Researcher: This site on the DNA helicase RecG from Eubacteriales poses a chemical problem. Acidic side chains, exposed backbone and hydrophobic patches lie close together, and a binder must compensate for the water it strips from the polar groups. The starting point is a helical minibinder of 65 residues.

Target sequence: MAPCFGVNEVLQVKIESLKKIISSGESITVEFKESKKKLNKDVYDSVCAFLNRHGGHLFLGVKDNGDIVGIDKDAVDQLKKDFVTSLNNPQMLNPAFYLAVEDVEIDGKTILYINVPESSQVHRCKGKIFDRNEDGDFDITNNTNLVVDCQVELTHFFT

Starting binder: MSKEEKKLLKALRKFYYRAAREITRIERKAYESGDDKEFKAAVELQMEVNKIVRKLRKKVRKIFQ

Predicted complex (target, then binder):
């Protein structure tokens, strides 16, 4: 099997990259949610916006200022379950989209990392279409030009 | 904000979004395949693009002050 030395080095590169993303702060491709015990309800706005534009990195257990506070140990499994359940609920995310949730240990704290792709379709979260800019997620449901722009950009990448 | 400033910031945003999309596709493919070196390189490139775009946005806004 892979030598411990080689595997350890690969895992360290990935963890260091995630730490670098967190230290760079929120951006069009990076979103933090504190979520120590419960999911923030607007986390799905961010998932929707990432799916509709560029994809991105979602971190649970990280404050908006980049502080890694971690998720309470006894809440981790429930948060993962709630997150996945909500993504499979069409009243929450439509169309539904499967996302893997990865536990990451950083500085003795457990956080959750989700790598969100761009989708081939425009998604709605609780009936609203979310987009993302430098200032965060925003509702574009009633902005016909931006909704069309999302649809064209997504179709262009998959054709 | 003036019409002219809005037009330039919109152009910069389009550039930024295109760069972000292309880099994120590489990032995700590297992440899914476990290619941690390529993942690191794409992450670092996106961080540099973010920094440059923030700087350029400030410059555009300063011109119209």
């Amino acid at each position: 099997m892979a030598p411990c030395f080689g595997v350890n080095e690969v895992l360290q590169v990935k963890i260091e990259s995630l730490k670098k993303i967190i230290s760079s702060g929120e951006s069009i491709t990076v979103e933090f949610k504190e979520s120590k015990k419960k999911l923030n309800k607007d986390v799905y706005d961010s998932v929707c916006a990432f799916l509709n534009r560029h994809g991105g990195h979602l971190f649970l257990g990280v404050k908006d200022n980049g502080d890694i506070v971690g998720i309470d140990k006894d809440a981790v499994d429930q948060l993962k379950k709630d997150f996945v359940t909500s993504l499979n609920n069409p009243q929450m995310l439509n169309p539904a989209f499967y996302l893997a949730v990865e536990d990451v240990e950083i500085d003795g704290k457990t956080i959750l990392y989700i790598n969100v792709p761009e989708s081939s379709q425009v998604h709605r979260c609780k009936g609203k279409i979310f987009d993302r800019n430098e200032d965060g997620d925003f509702d574009i449901t009633n902005n016909t030009n931006l909704v069309v722009d999302c649809q064209v950009e997504l179709t262009h990448f998959f054709t | 904000m003036s019409k002219e400033e809005k037009k330039l910031l919109k152009a910069l945003r389009k550039f930024y979004y295109r760069a972000a999309r292309e880099i994120t596709r590489i990032e995700r493919k590297a992440y899914e395949s476990g290619d941690d070196k390529e993942f690191k390189a794409a992450v670092e490139l996106q961080m540099e693009v973010n920094k440059i775009v923030r700087k350029l946005r400030k410059k555009v806004r300063k011109i119209f002050q």

Modeller: All structures and binding effects here come from computation rather than measurement. Binder helix 1 runs past target I28, H54, N115 and F157, while helix 2 lies along target V10 to S24. Each mutant is built from and compared with the reference, the best design so far.

Researcher: What does Y31→E + F39→M do to the binder?

Modeller: Predicted affinity decreases sharply. Binder Y31, on helix 1, touches target K14 and Y113 and hydrogen-bonds to E102, while binder F39, on helix 2, rests on target S17, L18 and H57. Removing both rings may cost packing, but the mutant cannot be placed reliably, so its contacts are unknown.

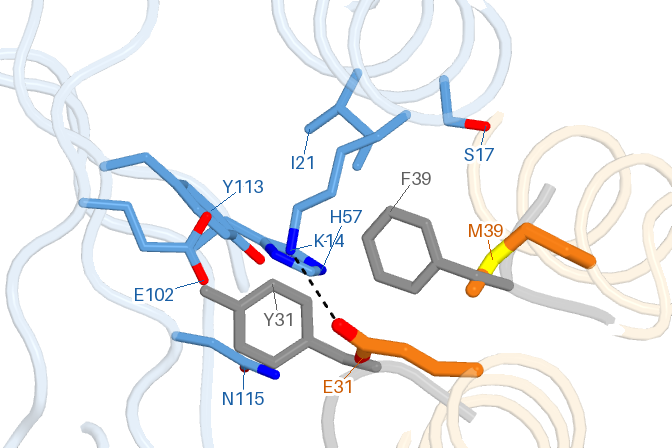
Y31→E + F39→M is shown near target K14, H57, E102 and Y113, with old side chains gray, new ones orange and target residues blue. In every panel, a dashed line is a polar contact in that particular model; a bond that most other predictions lack is treated as absent in the text.

Researcher: And E27→K + R57→N?

Modeller: Predicted binding is weaker. In the reference, binder E27 hydrogen-bonds to target H57, and binder R57 forms a salt bridge with target E134. Disrupting either pairing could be responsible, though this mutant's position is also uncertain.

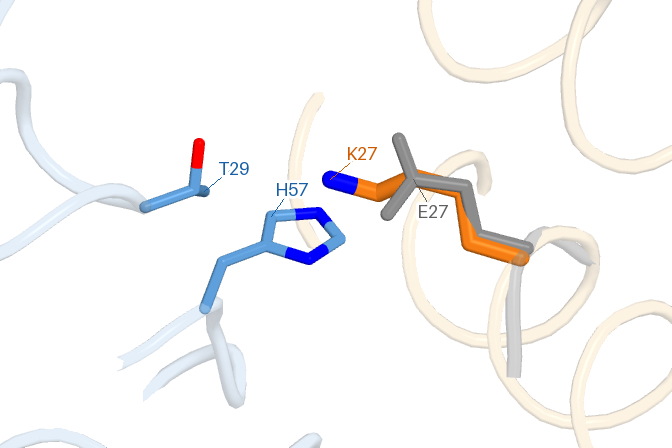
E27→K is overlaid on the earlier design's pose, beside target T29 and H57.

Researcher: How does T24→H + K40→L fare?

Modeller: Predicted affinity increases greatly, and this becomes the reference. Binder T24, in helix 1, touches target H54 and G55. Histidine lies along target G55, G56 and H57, hydrogen-bonding to the G56 backbone and to N115. Glycines leave backbone accessible, which plausibly suits a flat, polar ring. In helix 2, binder position 40 trades target V13 for S17 and K20, and elsewhere binder R18 gains a salt bridge to target E153. Neither mutation can be credited alone.

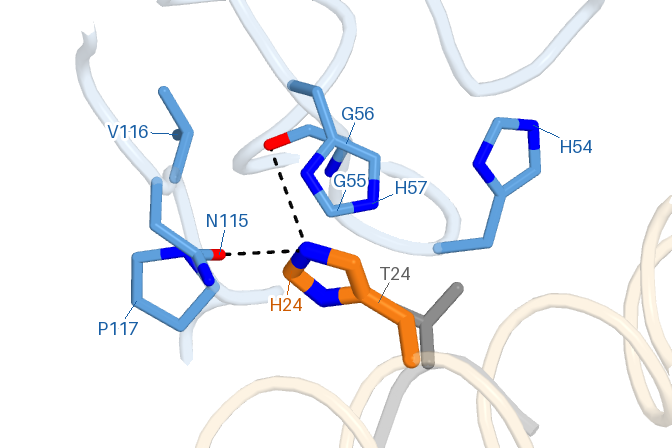
T24→H is shown with target H54, G55, G56, H57 and N115.

Researcher: What about Y16→E + E32→F?

Modeller: The pair is predicted to be advantageous and is carried forward. Binder E32 has no lasting target contact, whereas phenylalanine settles against target N115. Binder E16 keeps tyrosine's contact with target I28, though it sits near the similarly charged E134. Meanwhile, binder R13 gains a salt bridge to target E134, and binder H24 a hydrogen bond to the target V116 backbone. These gains may outweigh the repulsion.

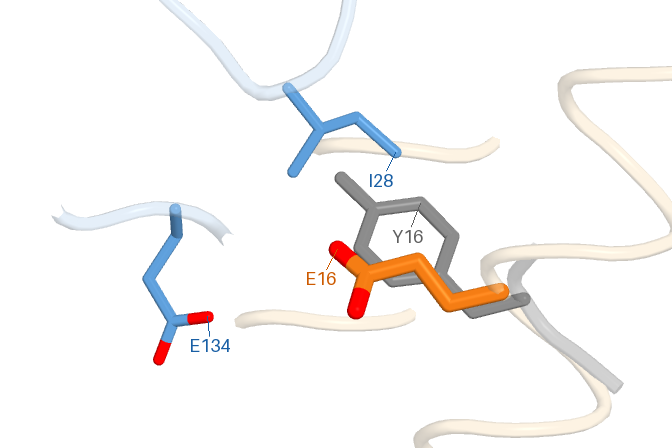
Y16→E is shown beside target I28 and E134.

Researcher: What happens with R28→K + L40→R?

Modeller: Predicted affinity decreases. Binder R28, in helix 1, hydrogen-bonds to both the backbone and side chain of target N115. Lysine still touches target N115 and P117 but makes neither bond, suggesting that charge cannot replace arginine's branched array of donors. At binder position 40, leucine's packing against target S17 gives way to glancing contact. Either loss could matter.

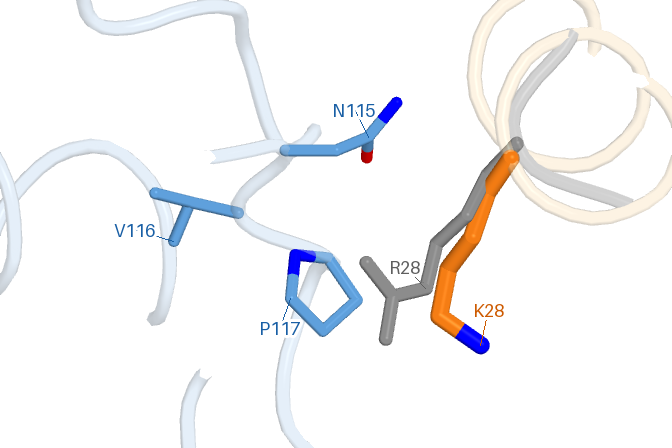
R28→K is shown with target N115, V116 and P117.

Researcher: And R28→Q + D36→E?

Modeller: Predicted binding is much weaker. Binder Q28 retains only the contact with target P117, losing N115 altogether. Binder E36, in helix 2, keeps aspartate's contacts with target V10 and V13 and adds K14. The salt bridges from binder R13 and R18 also disappear. The contacts point toward position 28, without isolating it.

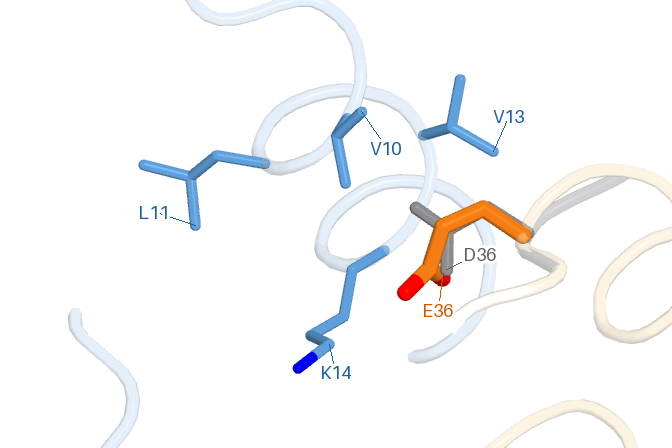
D36→E is shown near target V10, V13 and K14.

Researcher: What comes of E27→S + D36→R?

Modeller: The pair is predicted to be tolerated, with no clear gain, so the reference stays. Serine gives up the hydrogen bond to target H57 and only grazes it. Arginine touches target V13 and K14 in place of V10 and V13, bringing positive charges together. Neither of the binder's original acids appears essential.

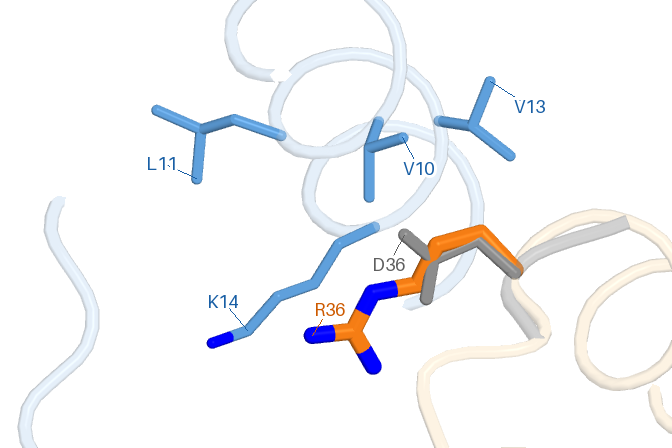
D36→R is shown beside target V10, V13 and K14.

Researcher: How about E22→Q + V43→T?

Modeller: Predicted affinity is about the same, and neither mutation is kept. Binder Q22, in helix 1, reaches target F158, where glutamate has no persistent partner. Binder T43, in helix 2, meets target I21 just as valine does, probably because their branched shapes are similar. The added packing brings no evident benefit.

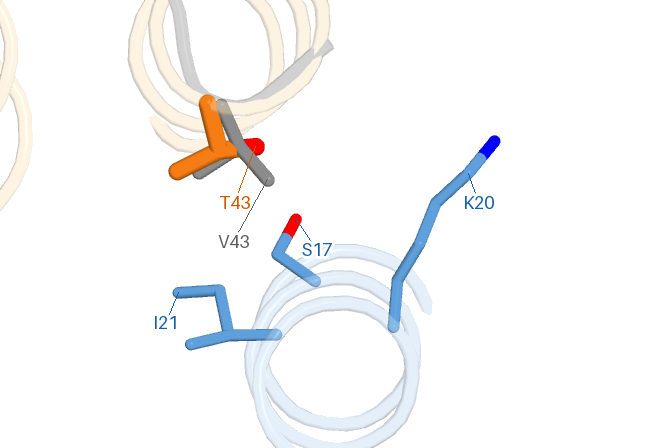
V43→T is shown with target S17, K20 and I21.

Researcher: What does H24→Y + Y31→Q do?

Modeller: It is predicted to be severely damaging. Binder Y24 preserves histidine's hydrogen bonds and adds packing, so its own contacts do not explain the drop. Binder Q31 leaves target K14, E102 and Y113 to hydrogen-bond with N115. Binder R13, R25 and F32 also lose contacts with target E134, E118 and N115, respectively. The cause could be the bulkier ring at 24, the missing ring at 31, or both.

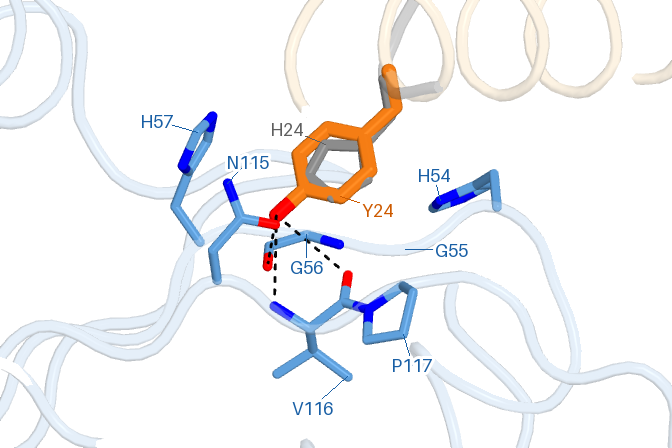
H24→Y is shown among target G55, G56, H57, N115 and V116.

Researcher: And R13→H + E22→R?

Modeller: Predicted binding is essentially unchanged, leaving the reference in place. Binder position 13 exchanges its salt bridge with target E134 for packing against N133, and binder R22, like glutamate, finds no stable partner. Binder Y17 shifts its hydrogen bonding from the target R132 backbone to R53 and D149, which may compensate.

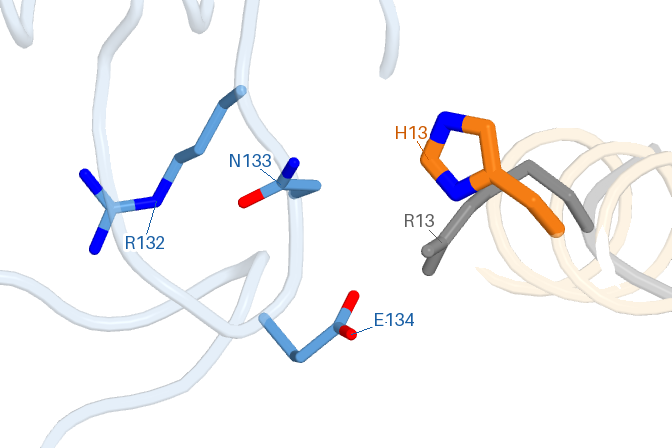
R13→H is shown near target R132, N133 and E134.

Researcher: What follows from R21→Q + K37→N?

Modeller: Predicted affinity holds roughly level, and the reference is retained. Binder R21, in helix 1, lies against target H54 and E118 and forms a salt bridge with E153. Glutamine keeps that packing, adds target F157 and hydrogen-bonds to the E153 backbone, perhaps offsetting the lost charge pair. Binder N37 merely brushes target V13, where lysine has no regular contact.

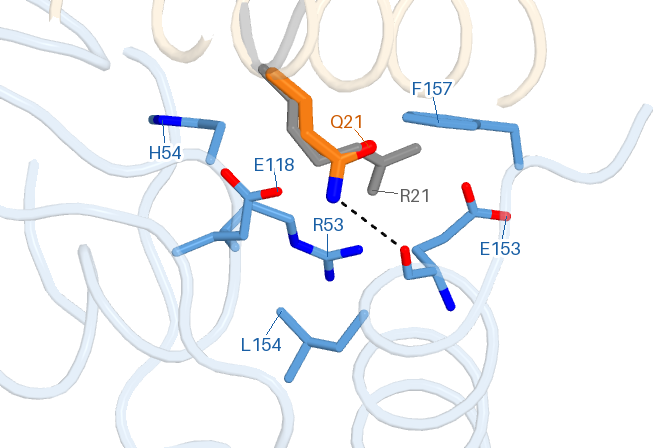
R21→Q is shown with target H54, E118, E153 and F157.

Researcher: How does E22→K + M47→I fare?

Modeller: Predicted binding is stronger, making this the reference. Binder K22 rests against target F157, a contact glutamate lacks. Lysine's long hydrocarbon stem and positive tip can both suit an aromatic ring. Binder I47, in helix 2, touches target K20 and S24 as methionine does. The new contact is at 22, but the less flexible isoleucine may also contribute.

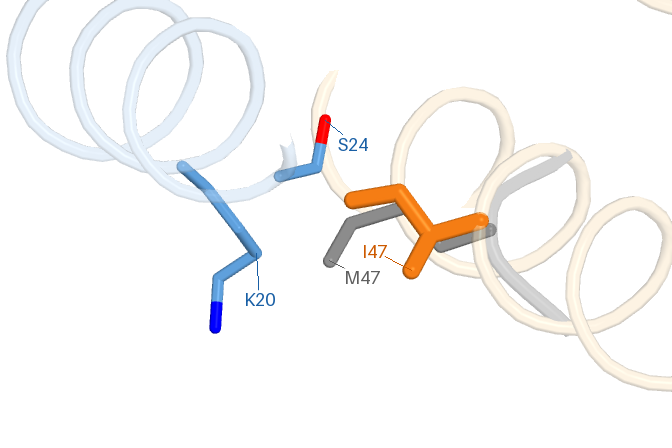
M47→I is shown beside target K20 and S24.

Researcher: What about E27→H + D36→E?

Modeller: This mutant is predicted to be tolerated, about level with the reference, and is not adopted. Binder H27 leans on target H57 and hydrogen-bonds to N115 instead. Binder E36 gains a hydrogen bond to the target V10 backbone but approaches the negative E9. Binder F39 shifts from target L18 and H57 toward V13 and K14. Gains and losses seem to cancel, which casts further suspicion on R28→Q in the earlier mutant containing D36→E.

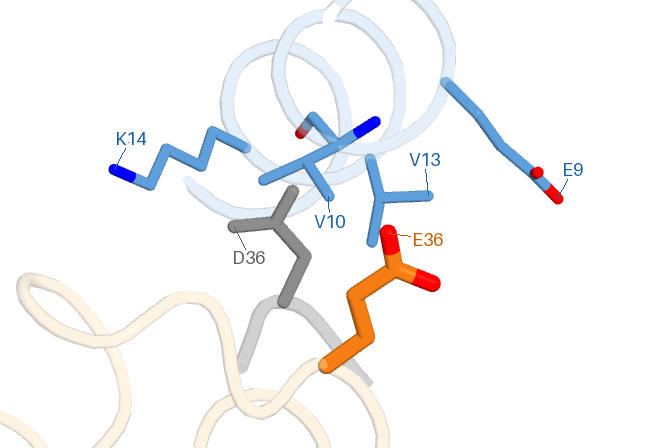
D36→E is shown with target E9, V10, V13 and K14.

Researcher: And R28→K + F32→D?

Modeller: Predicted affinity decreases. Lysine again keeps the packing against target N115 and P117 while losing the hydrogen bonds, and aspartate gives up phenylalanine's contact with N115. Both mutations remove interactions with the same target residue, so their effects cannot be separated.

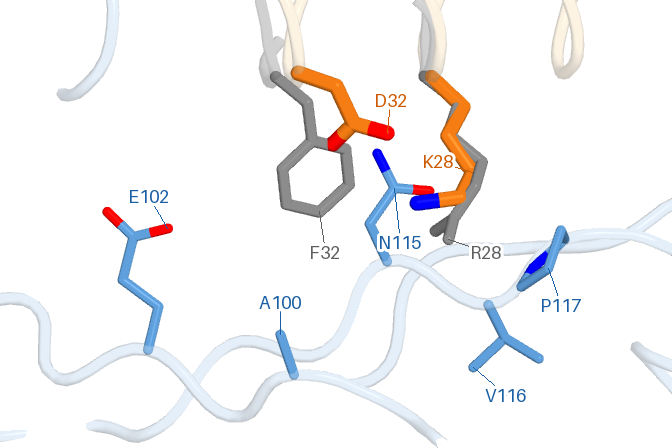
R28→K + F32→D is shown near target E102, N115 and P117.

Researcher: What happens with R21→K + Y31→L?

Modeller: Predicted binding hardly changes, so the reference stands. Binder K21 keeps contact with target H54, E118 and the E153 backbone, but loses the salt bridge. Binder L31 moves from target K14, E102 and Y113 to N115, which binder F32 no longer touches. Tyrosine at 31 therefore seems replaceable, and its absence alone is unlikely to explain the earlier large drops.

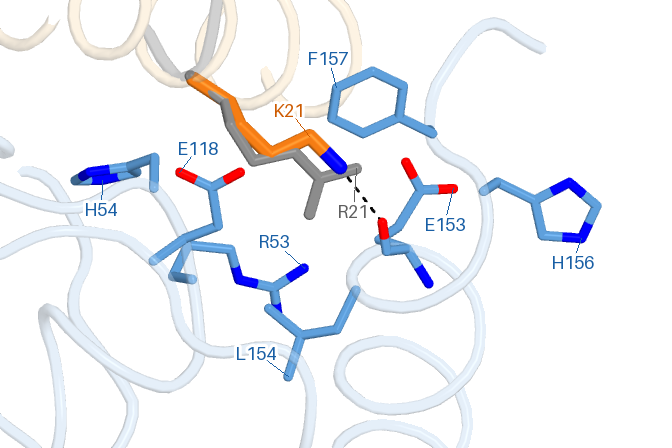
R21→K is shown among target R53, H54, E118 and E153.

Researcher: How about R21→P + L40→F?

Modeller: The pair is predicted to be highly damaging. Proline touches target H54 and F157 but loses arginine's polar bonds, and its lack of a backbone NH may distort binder helix 1. Phenylalanine only skims target V13 and S17, whereas leucine sits against both and K20. Binder R13 also loses its salt bridge. Either mutation could be responsible.

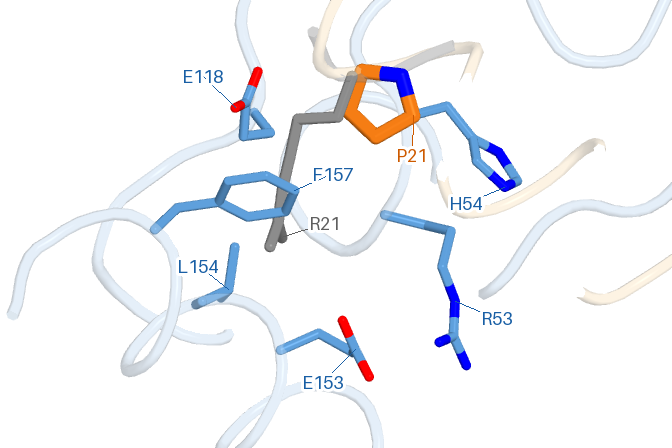
R21→P is shown with target H54, E118, E153 and F157.

Researcher: Which design comes out best overall?

Modeller: The one carrying Y16→E + E22→K + T24→H + E32→F + K40→L + M47→I. Its predicted binding is much stronger than the starting binder's, and its interface is modelled with confidence.

Final binder: MSKEEKKLLKALRKFEYRAARKIHRIERKAYFSGDDKEFLAAVELQIEVNKIVRKLRKKVRKIFQ

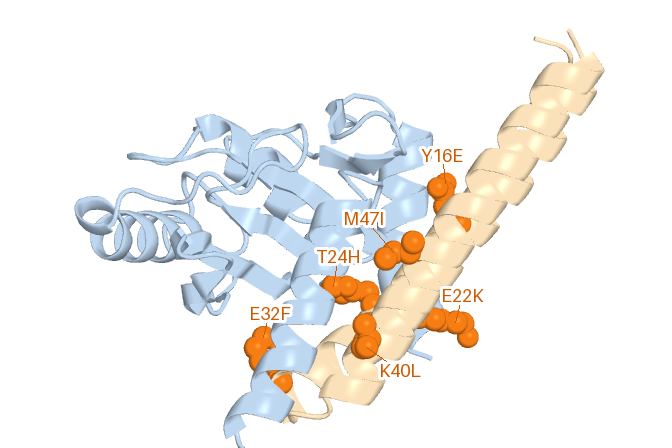
The whole final complex is shown with the target pale blue, the binder pale orange and side chains that differ from the start as orange spheres.

Researcher: What does this target want from a binder?

Modeller: The mutations come in pairs, so individual preferences are inferences. On binder helix 1, the predictions favor side chains that hydrogen-bond to target backbone: histidine at 24 for target G56 and V116, and arginine at 28 for target N115. Binder position 21 accepts arginine, lysine or glutamine, all long, polar and able to reach target E153. Around these, the favored design sets binder K22 against target F157 and binder F32 against target N115, with tyrosine or leucine acceptable at 31. Binder R13, K14, R18 and R25 supply positive charge for the target's acidic residues.

On binder helix 2, the predictions favor F39, L40 and I47 as a hydrophobic face against the target helix spanning V13 to S24, with valine or threonine at 43. Binder positions 27 and 36 allow some variety. Judging by the mutants with weaker predicted binding, avoid replacing binder R28, and be wary of proline at 21, tyrosine at 24, glutamate or glutamine at 31, methionine at 39, arginine or phenylalanine at 40, and E27→K + R57→N.